The target is the energy transducer TonB from Rhodospirillaceae.

Target sequence: MIRSCARPPYPEGARHRGETGTVILNLKIDASGRLVDRAVVVSSGHARLDTAALNGLARCRFAPATRNGVPEPGWVKLRYVWTLD

Starting nanobody, numbered sequentially along the chain rather than by an antibody scheme: QVQLQESGGGLVQAGGSLRLSCAASGNISSRYDMGWYRQAPGKERELVASIISRTVTNYADSVKGRFTISRDNAKNTVYLQMNSLKPEDTAVYYCAAIRIKRNTWTLFSADSVNYWGQGTQVTVSS

Co-folded model of the target and the binder:
Amino acid sequence: MIRSCARPPYPEGARHRGETGTVILNLKIDASGRLVDRAVVVSSGHARLDTAALNGLARCRFAPATRNGVPEPGWVKLRYVWTLD
Amino acid sequence: QVQLQESGGGLVQAGGSLRLSCAASGNISSRYDMGWYRQAPGKERELVASIISRTVTNYADSVKGRFTISRDNAKNTVYLQMNSLKPEDTAVYYCAAIRIKRNTWTLFSADSVNYWGQGTQVTVSS
């Protein structure tokens, strides 16, 4: 379902504040491969990091899920671990 | 290195239940997201269920409400409870582990799987 996904830049405000954490997103991809819904299911604990992950999806290319070779809508979860080391 | 071993497969009549287990070797359950995939003859391997962390689950639409994935980190084991089984659930079921990466995306797809189990056959008769 994910063809490619560039890493989002670390938000400067979060970097300067030493903010880190794990965000988990839920994405809905339609039968044509378009991202039609997105949500944070587990927050990193920091709004800047959560928003950066959501906005970073603009740098992703998606493909539809298939069932027996037929494209269909589907949900997929992604994890992003923000760390400063 | 991780080794995954499935158990609990077998033959069952439609409407029945099975519980699959996946025992993992090593001290890596906190470093991996886990899932179950299945493959019917002549078809692509497909995601059935995944568990991310201890609480975030994802299910194929075809199994929602019937299957439940769970994880016991103390036993280093992942389970798939399969209820209301249908003949179309007939497949080899594979346990899968995907390594958690830092400062990049971790995808829950077959192409991202680092370790597969050997598979366990589930056959649902009508």

All structures and binding outcomes here are a model's predictions, not measurements.

What does N103G do in the nanobody's CDR3, where the asparagine hydrogen-bonds with target Y80, V81 and T83? Predicted affinity is about the same, and the starting design remains the current lead. Glycine gives up T83 but keeps the bonds to Y80 and V81, which use its backbone, so the side chain seems dispensable.

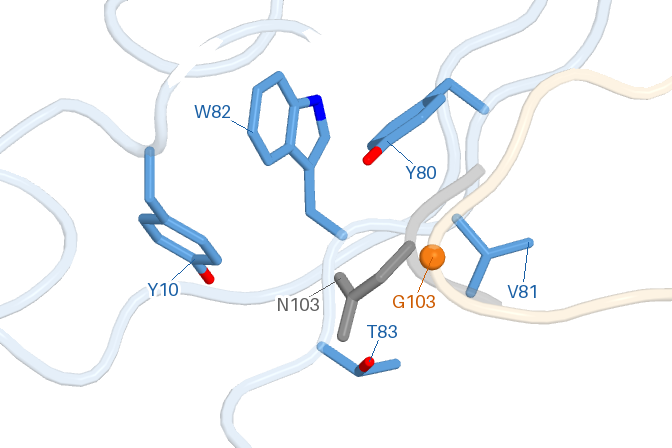
N103G near target Y80, V81 and T83, with the old side chain gray, the new one orange and target residues blue. These views use one predicted model apiece and draw its polar contacts as dashes; the text counts only contacts that most of the models share.

CDR3 residue W105 packs among target C5, P8, L25, A53, L57, L78 and Y80, so how does W105Y fare? Predicted affinity rises, and this candidate becomes the current lead. Tyrosine occupies the same largely hydrophobic pocket, adds target G56 and C60, and trades a hydrogen bond to the backbone of A6 for bonds to that of A53 and L57. Its ring probably preserves the packing while its hydroxyl finds polar partners on the helix.

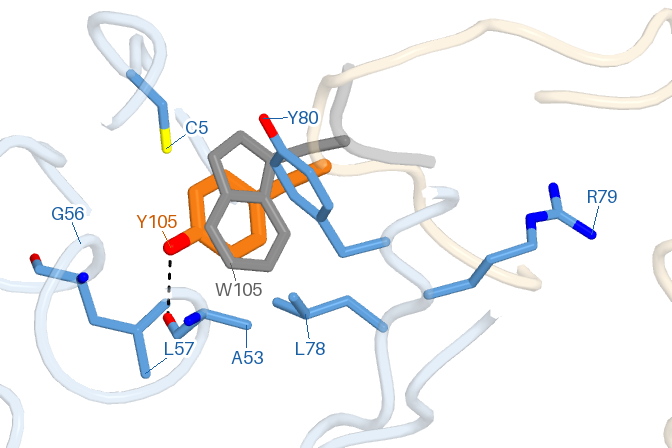
W105Y among target C5, A53, G56, L57, L78 and Y80.

What if Y105T puts threonine in place of the ring in that pocket? The candidate is far less likely to bind, by the model, and Y105 stays. No reliable bound arrangement emerges. Threonine has a hydroxyl too, but is presumably too short to fill the pocket or reach the helix backbone.

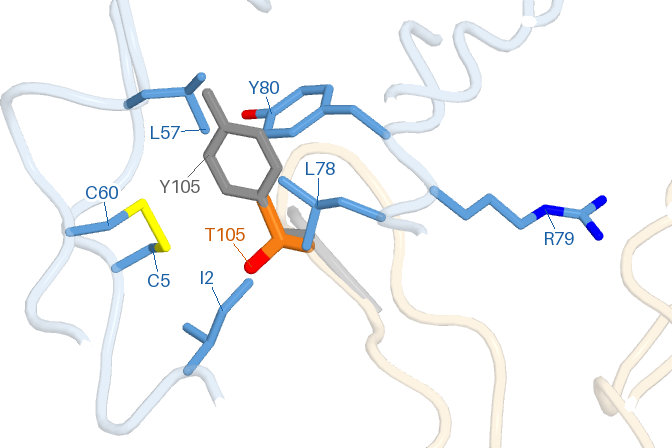
Y105T with target C5, L57, C60, L78 and Y80.

How do R102Q and N103W work together, given that the arginine rests on target T83 and the asparagine bonds with Y80, V81 and T83? Predicted affinity falls sharply, and both are discarded. The model cannot place this nanobody with confidence. Tryptophan may crowd a stretch of loop that lies close to the target's backbone, but the effects of the two mutations cannot be separated.

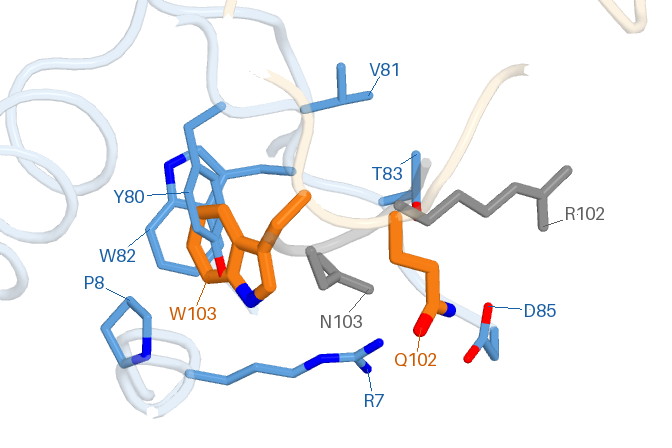
R102Q and N103W, overlaid on the earlier design's pose, near target R7, Y80, V81 and T83.

The nanobody's T106 pairs backbone to backbone with target R79 and makes a further hydrogen bond to it; what follows from T106Q? The model makes binding more likely, giving a new current lead. Glutamine keeps the backbone pairing and packs against R79, while the nanobody's I100 gains contact with target V81. The longer, uncharged side chain may lie more comfortably alongside the arginine.

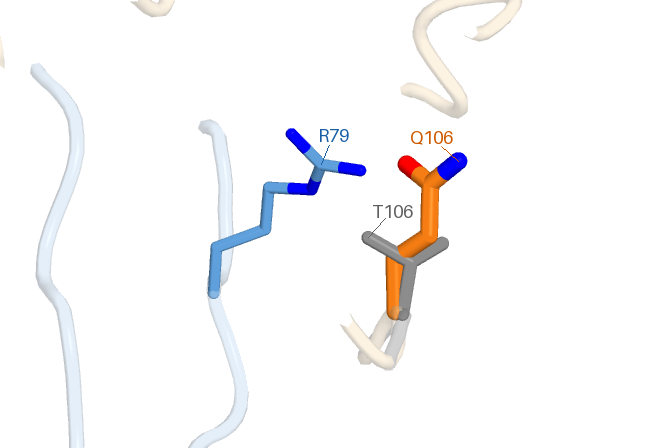
T106Q beside target R79.

What happens when R102V shortens and neutralizes the CDR3 side chain lying on target T83? Predicted affinity hardly moves, so the current lead keeps R102. Valine touches both V81 and T83 of the target, although the nanobody's I100 loses V81 and its I52 loses T22. These changes may cancel, and a positive charge appears unnecessary at 102.

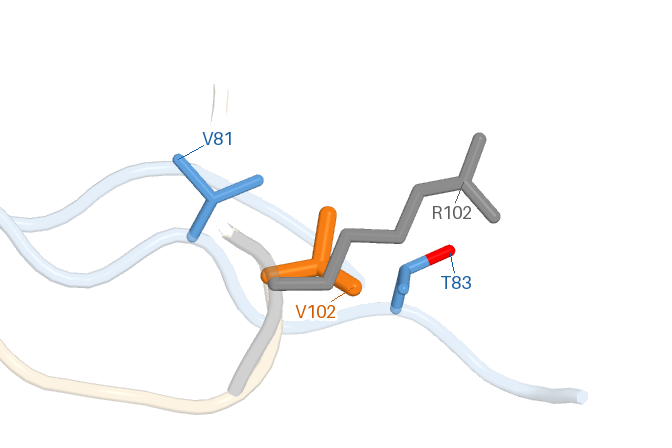
R102V beside target V81 and T83.

The nanobody's N103 now bonds with target R7 as well as Y80, V81 and T83, so what does N103H bring? Predicted affinity falls, and the mutation is dropped. Histidine retains the bonds to Y80, V81 and T83 and packs on R7, but elsewhere the nanobody's V56 comes off target T22 and its I100 off V81. Accommodating the ring may shift the rest of the interface.

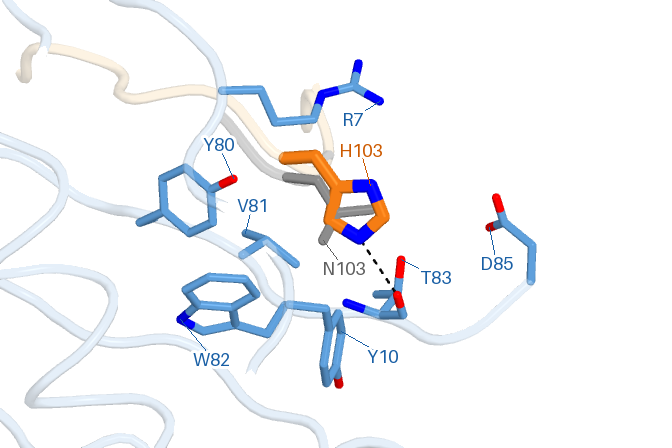
N103H near target R7, Y80, V81 and T83.

What comes of combining V56G, at a CDR2 residue touching target T22, with R102K, at the CDR3 residue touching T83? This candidate is less likely to bind, by the model, and neither mutation is kept. Lysine still reaches T83, whereas glycine has no lasting contact with the target, and the nanobody's I52 also leaves T22. Lost CDR2 packing is a plausible cause, though neither mutation is tested alone.

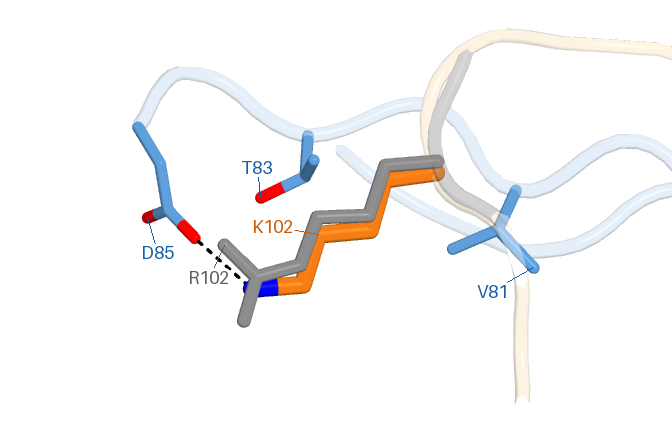
R102K near target V81, T83 and D85.

How does Y105K compare with a tyrosine that packs on target L25, L57, L78 and Y80 and bonds to the helix backbone? Predicted affinity drops steeply, leaving the current lead in place. The model finds no trustworthy pose. Lysine is long but lacks a ring's broad face, and burying its charge among hydrophobic residues is probably costly.

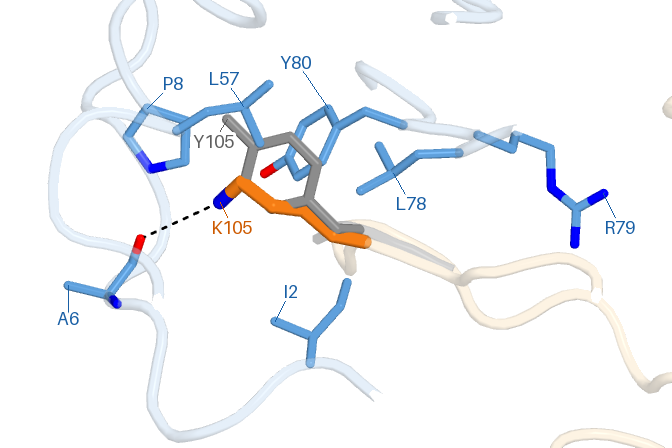
Y105K with target P8, L57, L78 and Y80.

With N103R, a long, charged side chain replaces the asparagine that bonds with target R7, Y80, V81 and T83; what is the result? Binding becomes less likely in the model, so N103 stays. Arginine packs on target R7, Y80 and W82, but brings its positive charge close to R7 and R15. The nanobody's I52 and V56 also lose target T22. Repulsion may add to the trouble that larger side chains seem to have here.

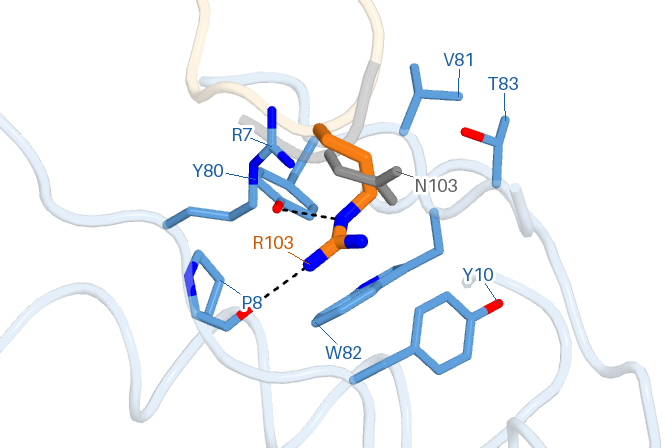
N103R near target R7, P8, Y80 and W82.

What does R102P make of the CDR3 position that packs against target T83? Predicted affinity rises, and the proline joins the current lead. It only grazes target R7, V81 and T83, while the neighboring N103 gains packing on target Y80. Since valine also removes the charge without a predicted gain, the likelier explanation is that proline's restricted backbone holds the loop in a useful shape.

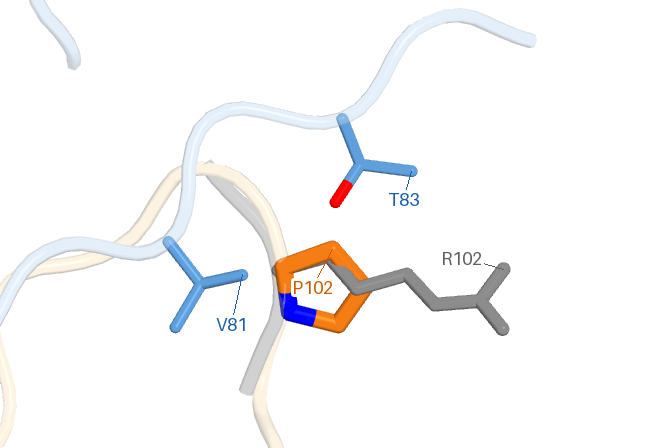
R102P beside target V81 and T83.

In CDR2, N58 touches target I24 and hydrogen-bonds to K77, so what is the effect of N58D? The candidate is much less likely to bind, by the model, and is set aside. Aspartate keeps I24 and forms a salt bridge with K77, which on its own looks favorable. The nanobody's L107 loses its contacts with target I2 and R79, but the contacts do not clearly explain so large a fall.

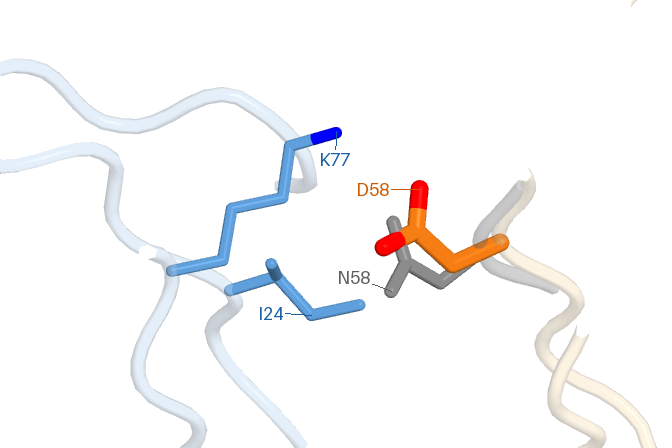
N58D beside target I24 and K77.

What about I52L together with N103G, where the CDR2 isoleucine packs on target T22 and R79 and the asparagine engages R7, Y80, V81 and T83? Predicted affinity goes up, and both mutations are carried forward. Leucine keeps only T22, glycine keeps only the backbone pairing with V81, and the nanobody's I100 now packs on target R79. Glycine may ease the turn after P102, or leucine may fit better. N103G alone was neutral in an earlier background, so neither can be given the credit.

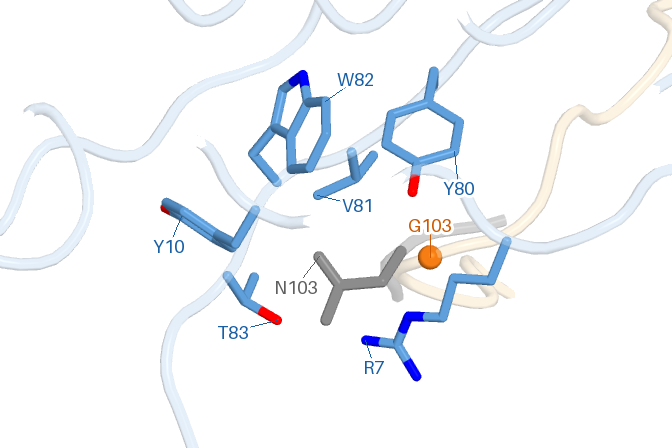
N103G near target R7, Y80, V81 and T83.

CDR3 residue F108 lies across target I24, K77, L78 and R79; how does F108M perform? Predicted affinity falls, so phenylalanine is retained. Methionine touches the same residues and adds a backbone pairing with K77, while the nanobody's V56 loses target I24. A flat, rigid ring probably covers this strand surface better than a flexible chain does.

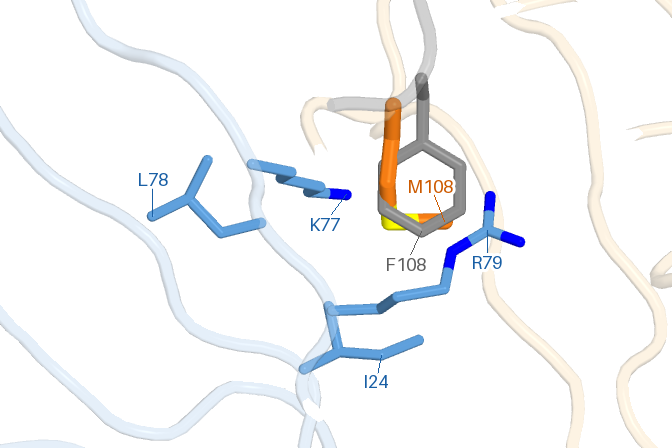
F108M against target I24, K77, L78 and R79.

What changes with I98Y, at a CDR3 residue that only brushes target R79? The model rates binding as far less likely, and the current lead stands. Tyrosine packs on R79, but the nanobody's D33 and I100 stop doing so. The bulky ring may displace neighbors that already suit this arginine.

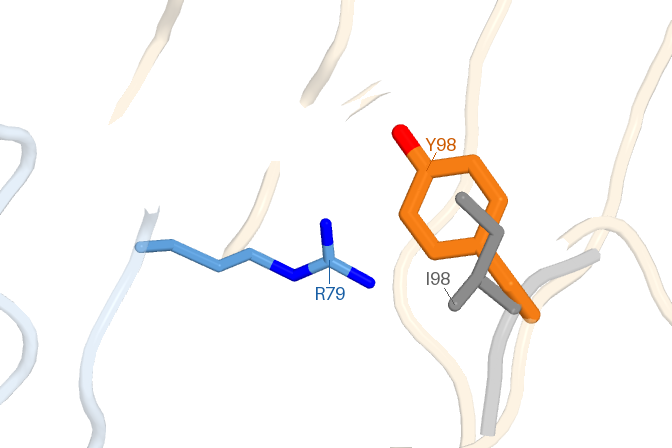
I98Y beside target R79.

Now that the loop carries P102 and G103, what does Y105K do to the tyrosine's packing in the pocket and its bond to target A53? Predicted affinity again falls a long way, and Y105 is kept. This time lysine has a modelled position, touching target C5, L57, C60, L78 and Y80 and bonding to the backbone of A6. It misses P8, L25 and A53, which suggests an underfilled pocket on top of the cost of burying a charge.

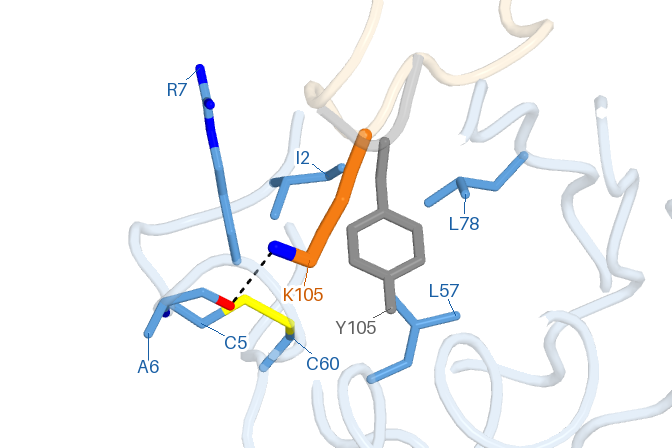
Y105K with target C5, A6, L57, C60 and L78.

The best design overall carries I52L, R102P, N103G, W105Y and T106Q. It has a confidently modelled interface and is predicted to be far more likely to bind than the starting nanobody.

Final sequence: QVQLQESGGGLVQAGGSLRLSCAASGNISSRYDMGWYRQAPGKERELVASILSRTVTNYADSVKGRFTISRDNAKNTVYLQMNSLKPEDTAVYYCAAIRIKPGTYQLFSADSVNYWGQGTQVTVSS

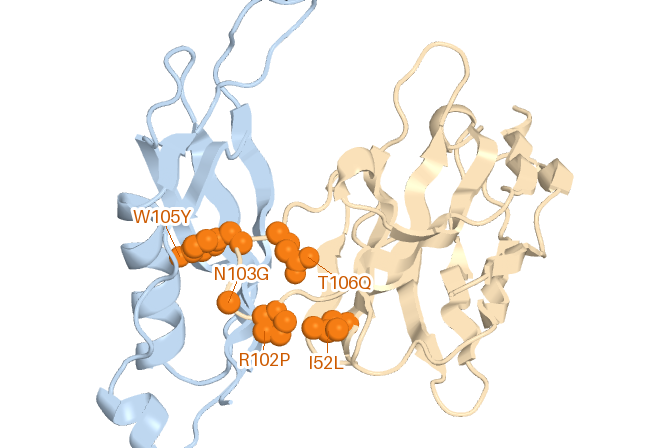
The final complex, with the target pale blue, the nanobody pale orange and side chains that differ from the start as orange spheres.

The predictions favor, above all, an aromatic residue at nanobody position 105, filling the target pocket lined by C5, P8, L25, A53, L57, C60, L78 and Y80. Tyrosine, which also bonds to the helix backbone, does best of those tried, while short or charged replacements fare very badly.

Around that anchor, the model prefers a CDR3 that pairs with the target's strand, with Q106 against R79 and G103 against V81. It favors proline at 102, glycine or asparagine at 103, and a phenylalanine ring at 108 over target I24 and K77 to R79. The nanobody's D33 supplies a salt bridge to target R79, and I100 packs beside it. In CDR2, the favored design keeps aliphatic L52 and V56 on target T22 and a neutral N58 against K77.

The predictions argue against bulk at 98 or 103, a positive charge near target R7 and R15, and aspartate at 58. A new contact or salt bridge is not enough to raise predicted affinity, and several candidates that gain one lose packing elsewhere.